Interviewer: What is the target, and where is the site?

Designer: It is a tail assembly chaperone, or possibly one domain of it, and the site is made mostly of loops. Every structure and outcome here comes from computed predictions of the interface, not from measurement.

Interviewer: The target sequence is: MPKLSANAAKAVQETEAVHGGGDFEPLPAGKYLGRLSDVKVRDQLNKHGAPQWSAEFQNLVSTETLEGAPGRQWLELTVPTGSKVPASYTNGPEKWAKYQAMVQGRLNAFFEAFGYTADSDTDEMLNEWAIITLKIETIQQGPKTGELTNRVVDVEAVPEDFDWEAAGVNPMAPNGDDDTF

The starting design, a 73-residue minibinder, is: MITREEYLALPEEEREAIAKEYWARVNAKFRAVYASGGGVDEAALDRAYDVMSEVYAVVGEDWDRVIPDDDDV

How do they meet?

Designer: The binder's second helix lays W23, N27, F30 and Y34 against target L45. Its third helix reaches target H48 and the loop from K84 to S88, and its fourth meets target K47. Each step is compared with the working design, the best so far.

Interviewer: Judge the D69Y/D72H variant: does predicted binding drop?

Designer: No, it holds about steady. Both swaps sit in the binder's tail, where D69 only grazes target K47 and D72 has no lasting partner, so there may be little to lose. The variant's placement is uncertain, and the starting design stays.

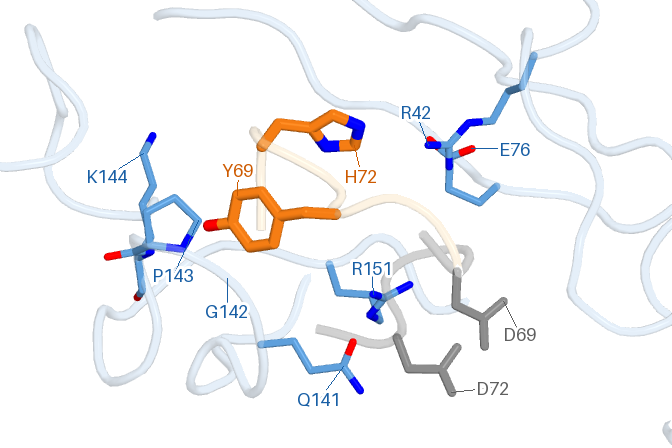
D69Y/D72H laid onto the earlier pose near target R42, Q141 and R151, with old side chains gray, new ones orange and target residues blue. Each close-up shows one of several predicted models, with close polar atoms joined by dashes; the text goes by what most predictions agree on, which may be fewer bonds.

Interviewer: Hypothetically, would D46E/Y56A make binding worse or better?

Designer: Worse, by prediction. In the binder's third helix, D46 forms a salt bridge with target K84, and Y56 rests on target A87 and S88. Glutamate keeps the charge while alanine removes the ring, so lost packing is a plausible cause, but the swaps come together and the new contacts are uncertain.

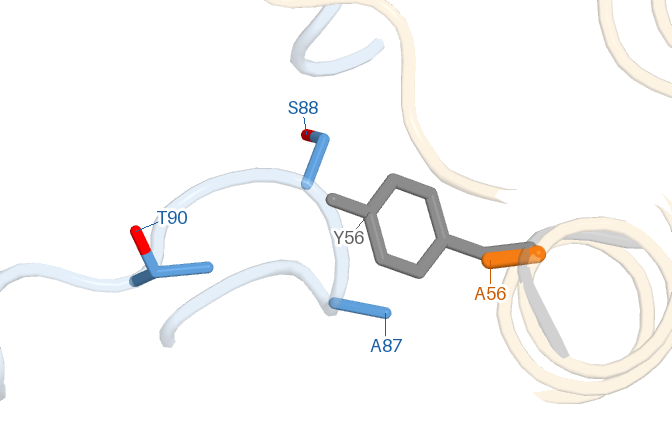
Y56A laid onto the earlier pose, beside target A87, S88 and T90.

Interviewer: Does M52A/W63S improve recognition of the target?

Designer: No, predicted recognition worsens. Binder M52, in the third helix, lies against target H48. W63, in the fourth, hydrogen-bonds to the target's K47 backbone and touches its S88. No reliable arrangement emerges, but two much smaller side chains probably leave those surfaces uncovered.

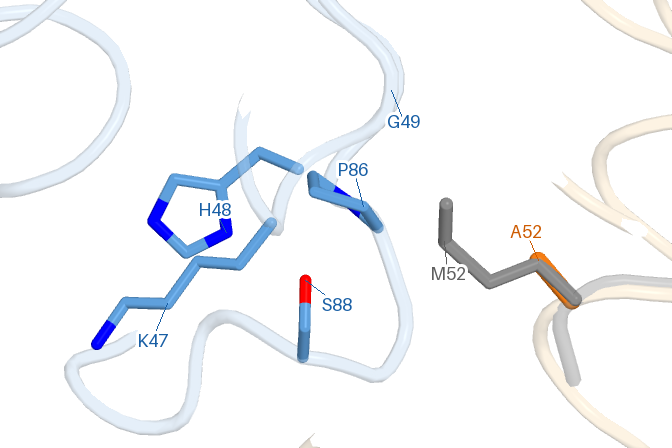
M52A laid onto the earlier pose, near target K47, H48 and G49.

Interviewer: Would the binder bind better or worse after R31M/D70K?

Designer: Better, as modelled, and this becomes the working design. In the second helix, R31 touches target D43 and hydrogen-bonds to the target's R42 backbone. Methionine gives up that bond but lies against target D43 and L45, a sensible place for a flexible nonpolar chain. Tail position 70 only skims the target before and after. The added packing may explain the gain, though neither swap is isolated.

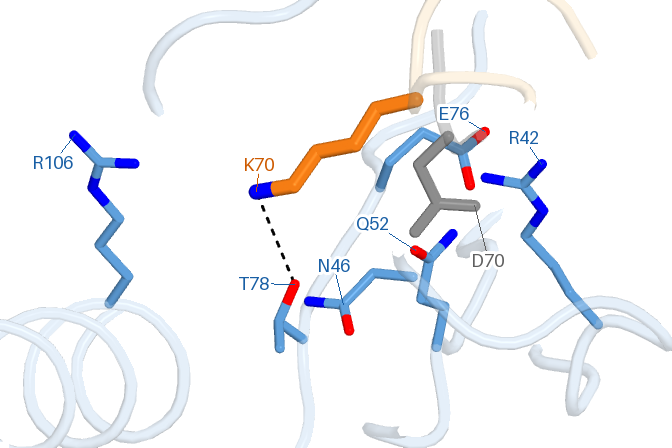
D70K, with target R42, Q52, E76 and T78.

Interviewer: Is it correct to say that Y34F/D64L outperforms the working design?

Designer: No, it is predicted to underperform by a wide margin. Binder Y34 nestles against target L45 and P51 and hydrogen-bonds to the backbone of target G49, while D64 in the fourth helix pairs with target K47. Phenylalanine lacks the hydroxyl and leucine the charge, so both polar links presumably go, although the variant cannot be placed reliably.

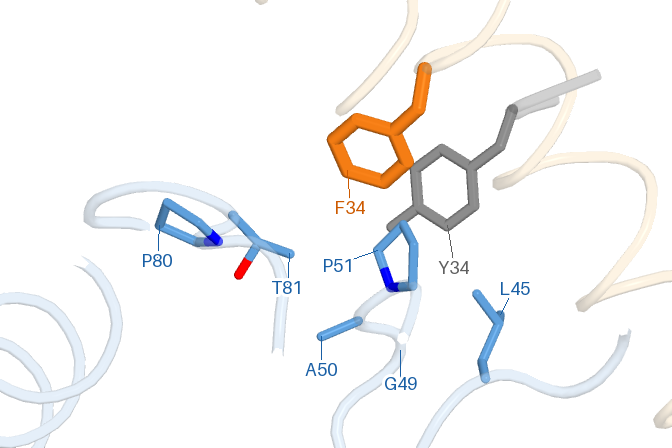
Y34F, with target L45, G49 and P51.

Interviewer: If W23H/Y49S were made, would it lose grip on the target?

Designer: Yes, its grip is expected to loosen. Binder W23 hydrogen-bonds to target Q44 and covers target L45, and Y49 in the third helix leans on target K84 and P86. The new contacts are unresolved, but both replacements offer less surface, which may be the cost.

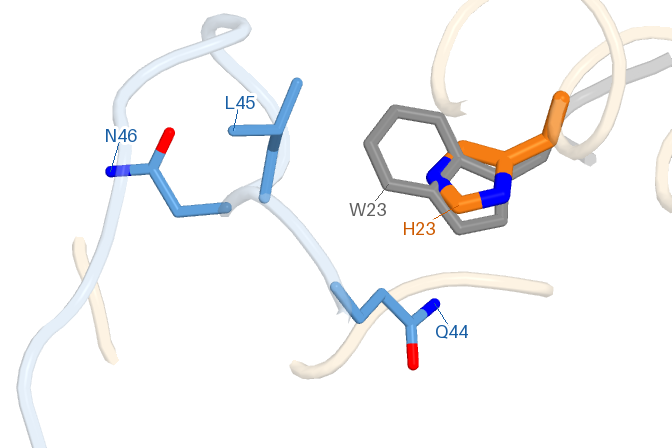
W23H, with target Q44, L45 and N46.

Interviewer: Judge W23I/I67L: does binding drop?

Designer: Yes, predicted binding drops, with no dependable placement. Isoleucine keeps binder position 23 hydrophobic but cannot hydrogen-bond to target Q44. In the tail, leucine reshapes a side chain that rests on target K47. Either change could be responsible.

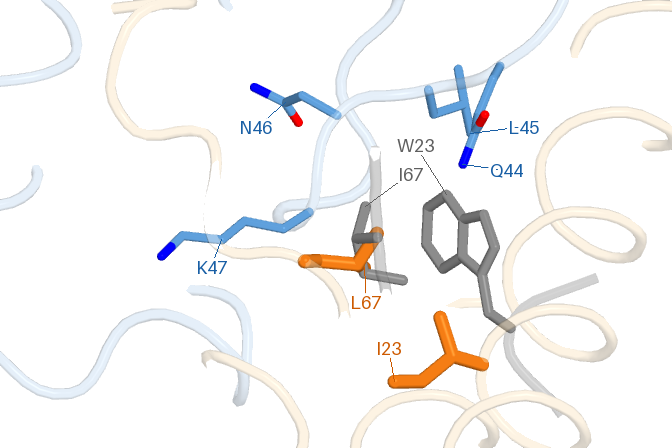
W23I/I67L, with target Q44, L45, N46 and K47.

Interviewer: Would N27R/Y49D make this binder worse or better?

Designer: Far worse, the prediction says. Binder N27 hydrogen-bonds to the target backbone at D43 and L45, a close fit that a long arginine might not reproduce. Aspartate at 49 replaces the ring lying on target K84 and P86 with a short charged group. Where the variant would sit is unclear.

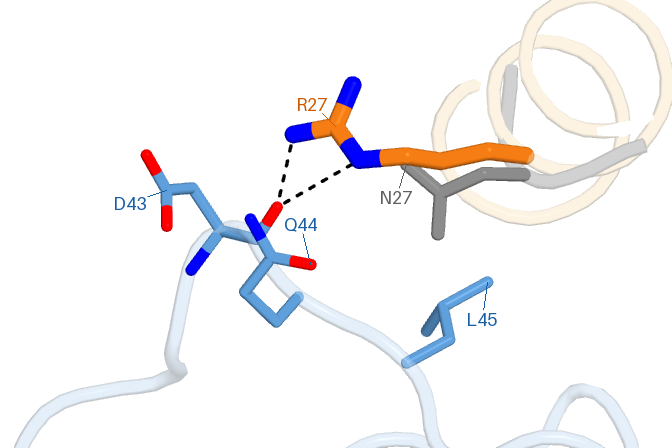
N27R, with target D43, Q44 and L45.

Interviewer: Does Y49Q/P68L confer better recognition?

Designer: No, computed recognition worsens, and the new contacts cannot be assigned. The ring against target K84 and P86 goes again, along with a tail proline that just brushes target Q141. Serine, aspartate and glutamine at binder position 49 all accompany losses, suggesting that tyrosine matters, though each comes with another swap.

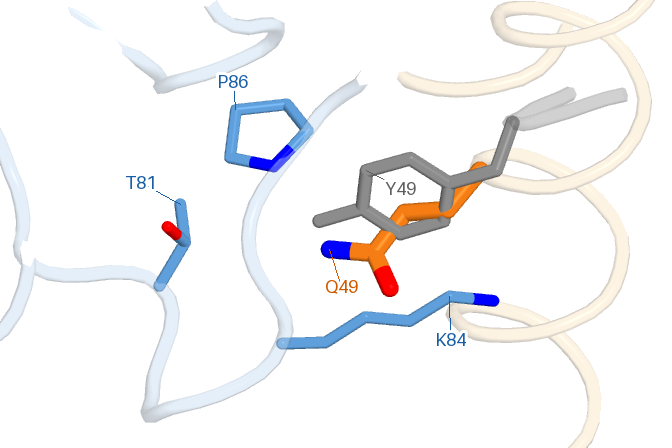
Y49Q, with target T81, K84 and P86.

Interviewer: Would binding be better or worse after F30L/S53D?

Designer: Far better, by prediction, so both swaps join the working design. In the second helix, leucine keeps phenylalanine's contact with target L45 and also meets target G49. In the third, S53 hardly reaches target A87, whereas aspartate sits against it and hydrogen-bonds to its backbone.

The neighbours shift too. Binder Y49 leaves target K84 and P86 to bond with the target's G49 backbone, binder D50 gains a salt bridge to target K84, and binder W23 adds contact with target N46. A smaller hydrophobe and a good hydrogen-bond acceptor may together let the helices settle more snugly.

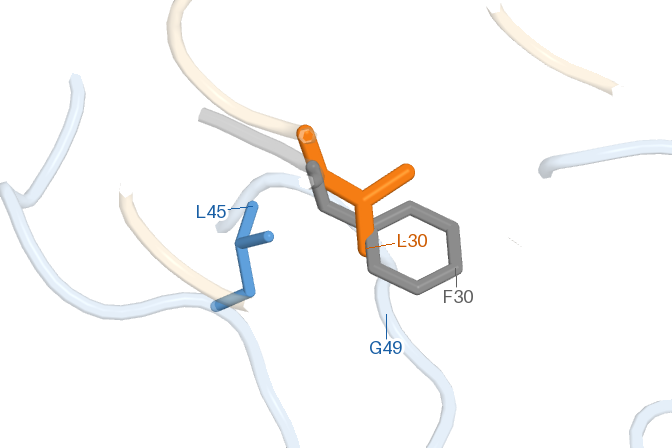
F30L, with target L45 and G49.

Interviewer: Is it fair to say that W23I/Y56S outperforms this working design?

Designer: No, it falls far short in the prediction. Binder W23 now spans target Q44, L45 and N46, while Y56 covers target A87 and S88. The variant has no trustworthy placement, but removing both aromatic side chains probably weakens the hold on two target loops at once.

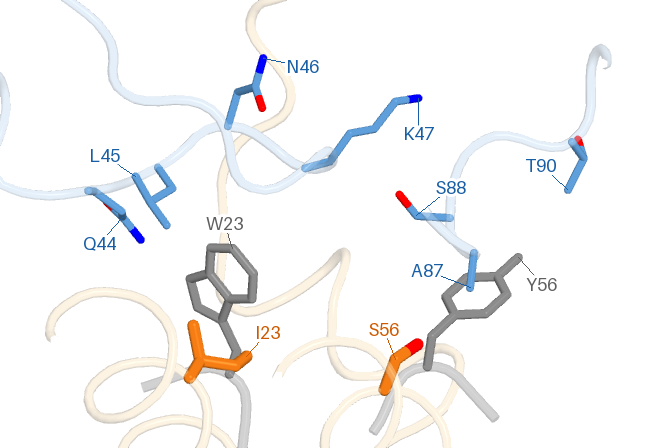
W23I/Y56S, with target Q44, L45, A87 and S88.

Interviewer: Would an M31I/D69T variant lose grip?

Designer: Yes, its modelled grip loosens greatly, and the contacts do not explain why. Isoleucine touches target D43 and L45 just as methionine does. Tail position 69 loses only a glancing contact with target R42 and keeps one with target Q141. Isoleucine's branching near the backbone may suit the helix less well, but that is conjecture.

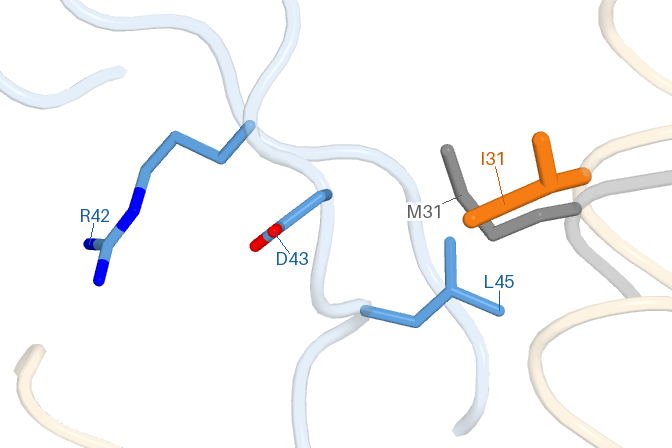
M31I, with target R42, D43 and L45.

Interviewer: Judge W23F/W63Y: does binding drop?

Designer: Yes, it is predicted to drop sharply. The binder's tryptophans hydrogen-bond to target Q44 and the backbone of target K47. Phenylalanine has no side-chain donor, and tyrosine holds its donor in a different place. The new geometry is uncertain, but simply keeping both positions aromatic appears insufficient.

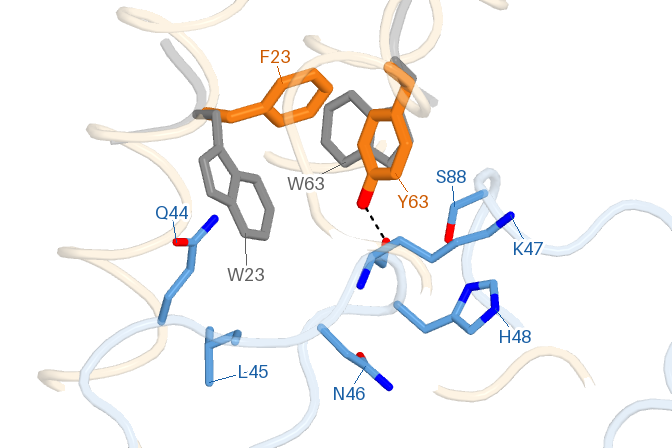
W23F/W63Y, with target Q44, L45, K47 and S88.

Interviewer: Hypothetically, would V40I/K70D make binding worse or better?

Designer: Neither, as computed, so the working design stays. Binder loop position 40 makes no lasting contact with either side chain. At 70, lysine skims the target, while the restored aspartate forms a salt bridge with target R42 without evident benefit. That hints that R31M matters more than D70K in their shared step, although the background differs now.

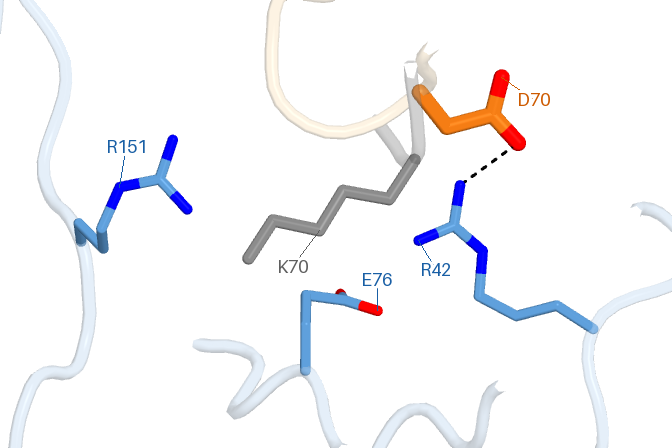
K70D, with target R42, E76 and R151.

Interviewer: Does Y56H/W63H improve recognition?

Designer: No, predicted recognition becomes much worse. Binder Y56 and W63 both touch target S88, with Y56 also on target A87 and W63 bonded to the target's K47 backbone. Smaller, more polar histidines may fail to fill that space, though no firm arrangement shows it.

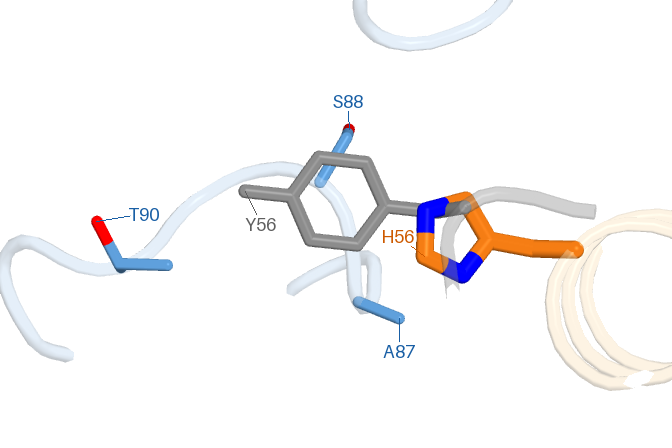
Y56H, with target A87, S88 and T90.

Interviewer: Would the binder bind better or worse after D64E/D69N?

Designer: Better, in the prediction, and both swaps are kept. Glutamate preserves the salt bridge to target K47, and its longer chain also lies against that lysine. Where D69 grazes target R42 and Q141, asparagine hydrogen-bonds to the target's Q44 backbone and Q52 and touches its Q44 and L45. An amide can donate hydrogen bonds as well as accept them, which may help seat the tail.

Elsewhere, binder Y49, P68 and D71 gain contacts with target K84, Q44 and R42 respectively, while W23 leaves target N46 and W63 leaves target S88. Neither swap can take sole credit.

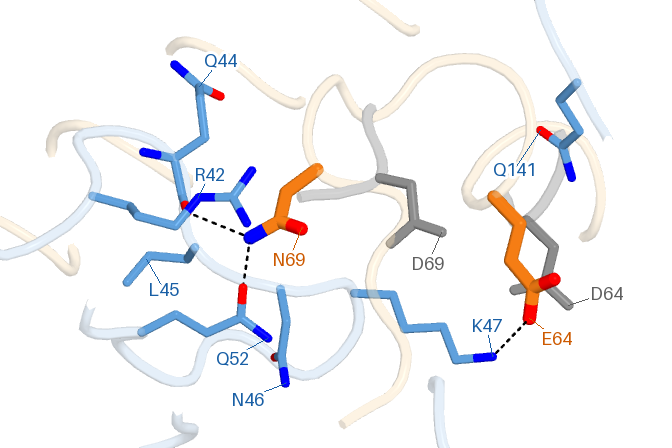
D64E/D69N, with target Q44, L45, K47 and Q52.

Interviewer: Which design is best overall?

Designer: The one carrying F30L/R31M/S53D/D64E/D69N/D70K. It is predicted to bind far better than the start, with a confidently modelled interface. Its sequence is: MITREEYLALPEEEREAIAKEYWARVNAKLMAVYASGGGVDEAALDRAYDVMDEVYAVVGEDWERVIPNKDDV

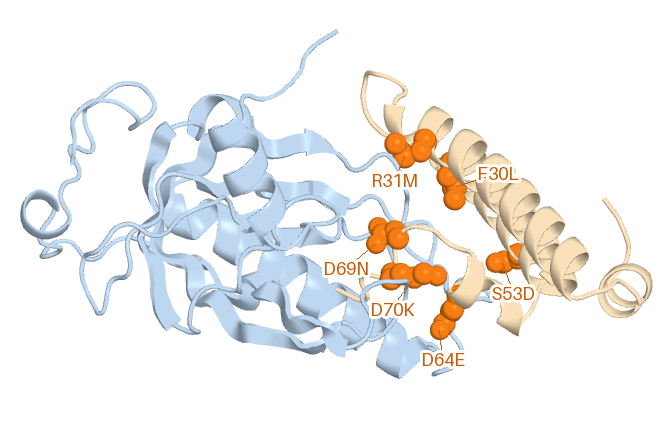
The final complex, with the target pale blue, the binder pale orange and side chains that differ from the start as orange spheres.

Interviewer: What does this target want from a binder?

Designer: The predictions favor nonpolar cover over target L45, edged with hydrogen bonds to its loop. Binder L30 and M31 supply aliphatic packing, while W23, N27 and Y34 both pack and bond, and Y49 bonds to the backbone further along. Target K47 is best met by tryptophan at binder position 63 and glutamate at 64, with asparagine at 69 tying the tail to the same loop. For the target's K84 to S88 stretch, they favor acids at binder positions 50 and 53 and tyrosine at 56.

They disfavor variants that shrink the aromatics at 23, 49, 56 or 63, or disturb the polar links at 27, 34 and 64, though that evidence all comes from paired swaps. Positions 40 and 70 look more tolerant, and an extra salt bridge does not by itself promise better predicted binding.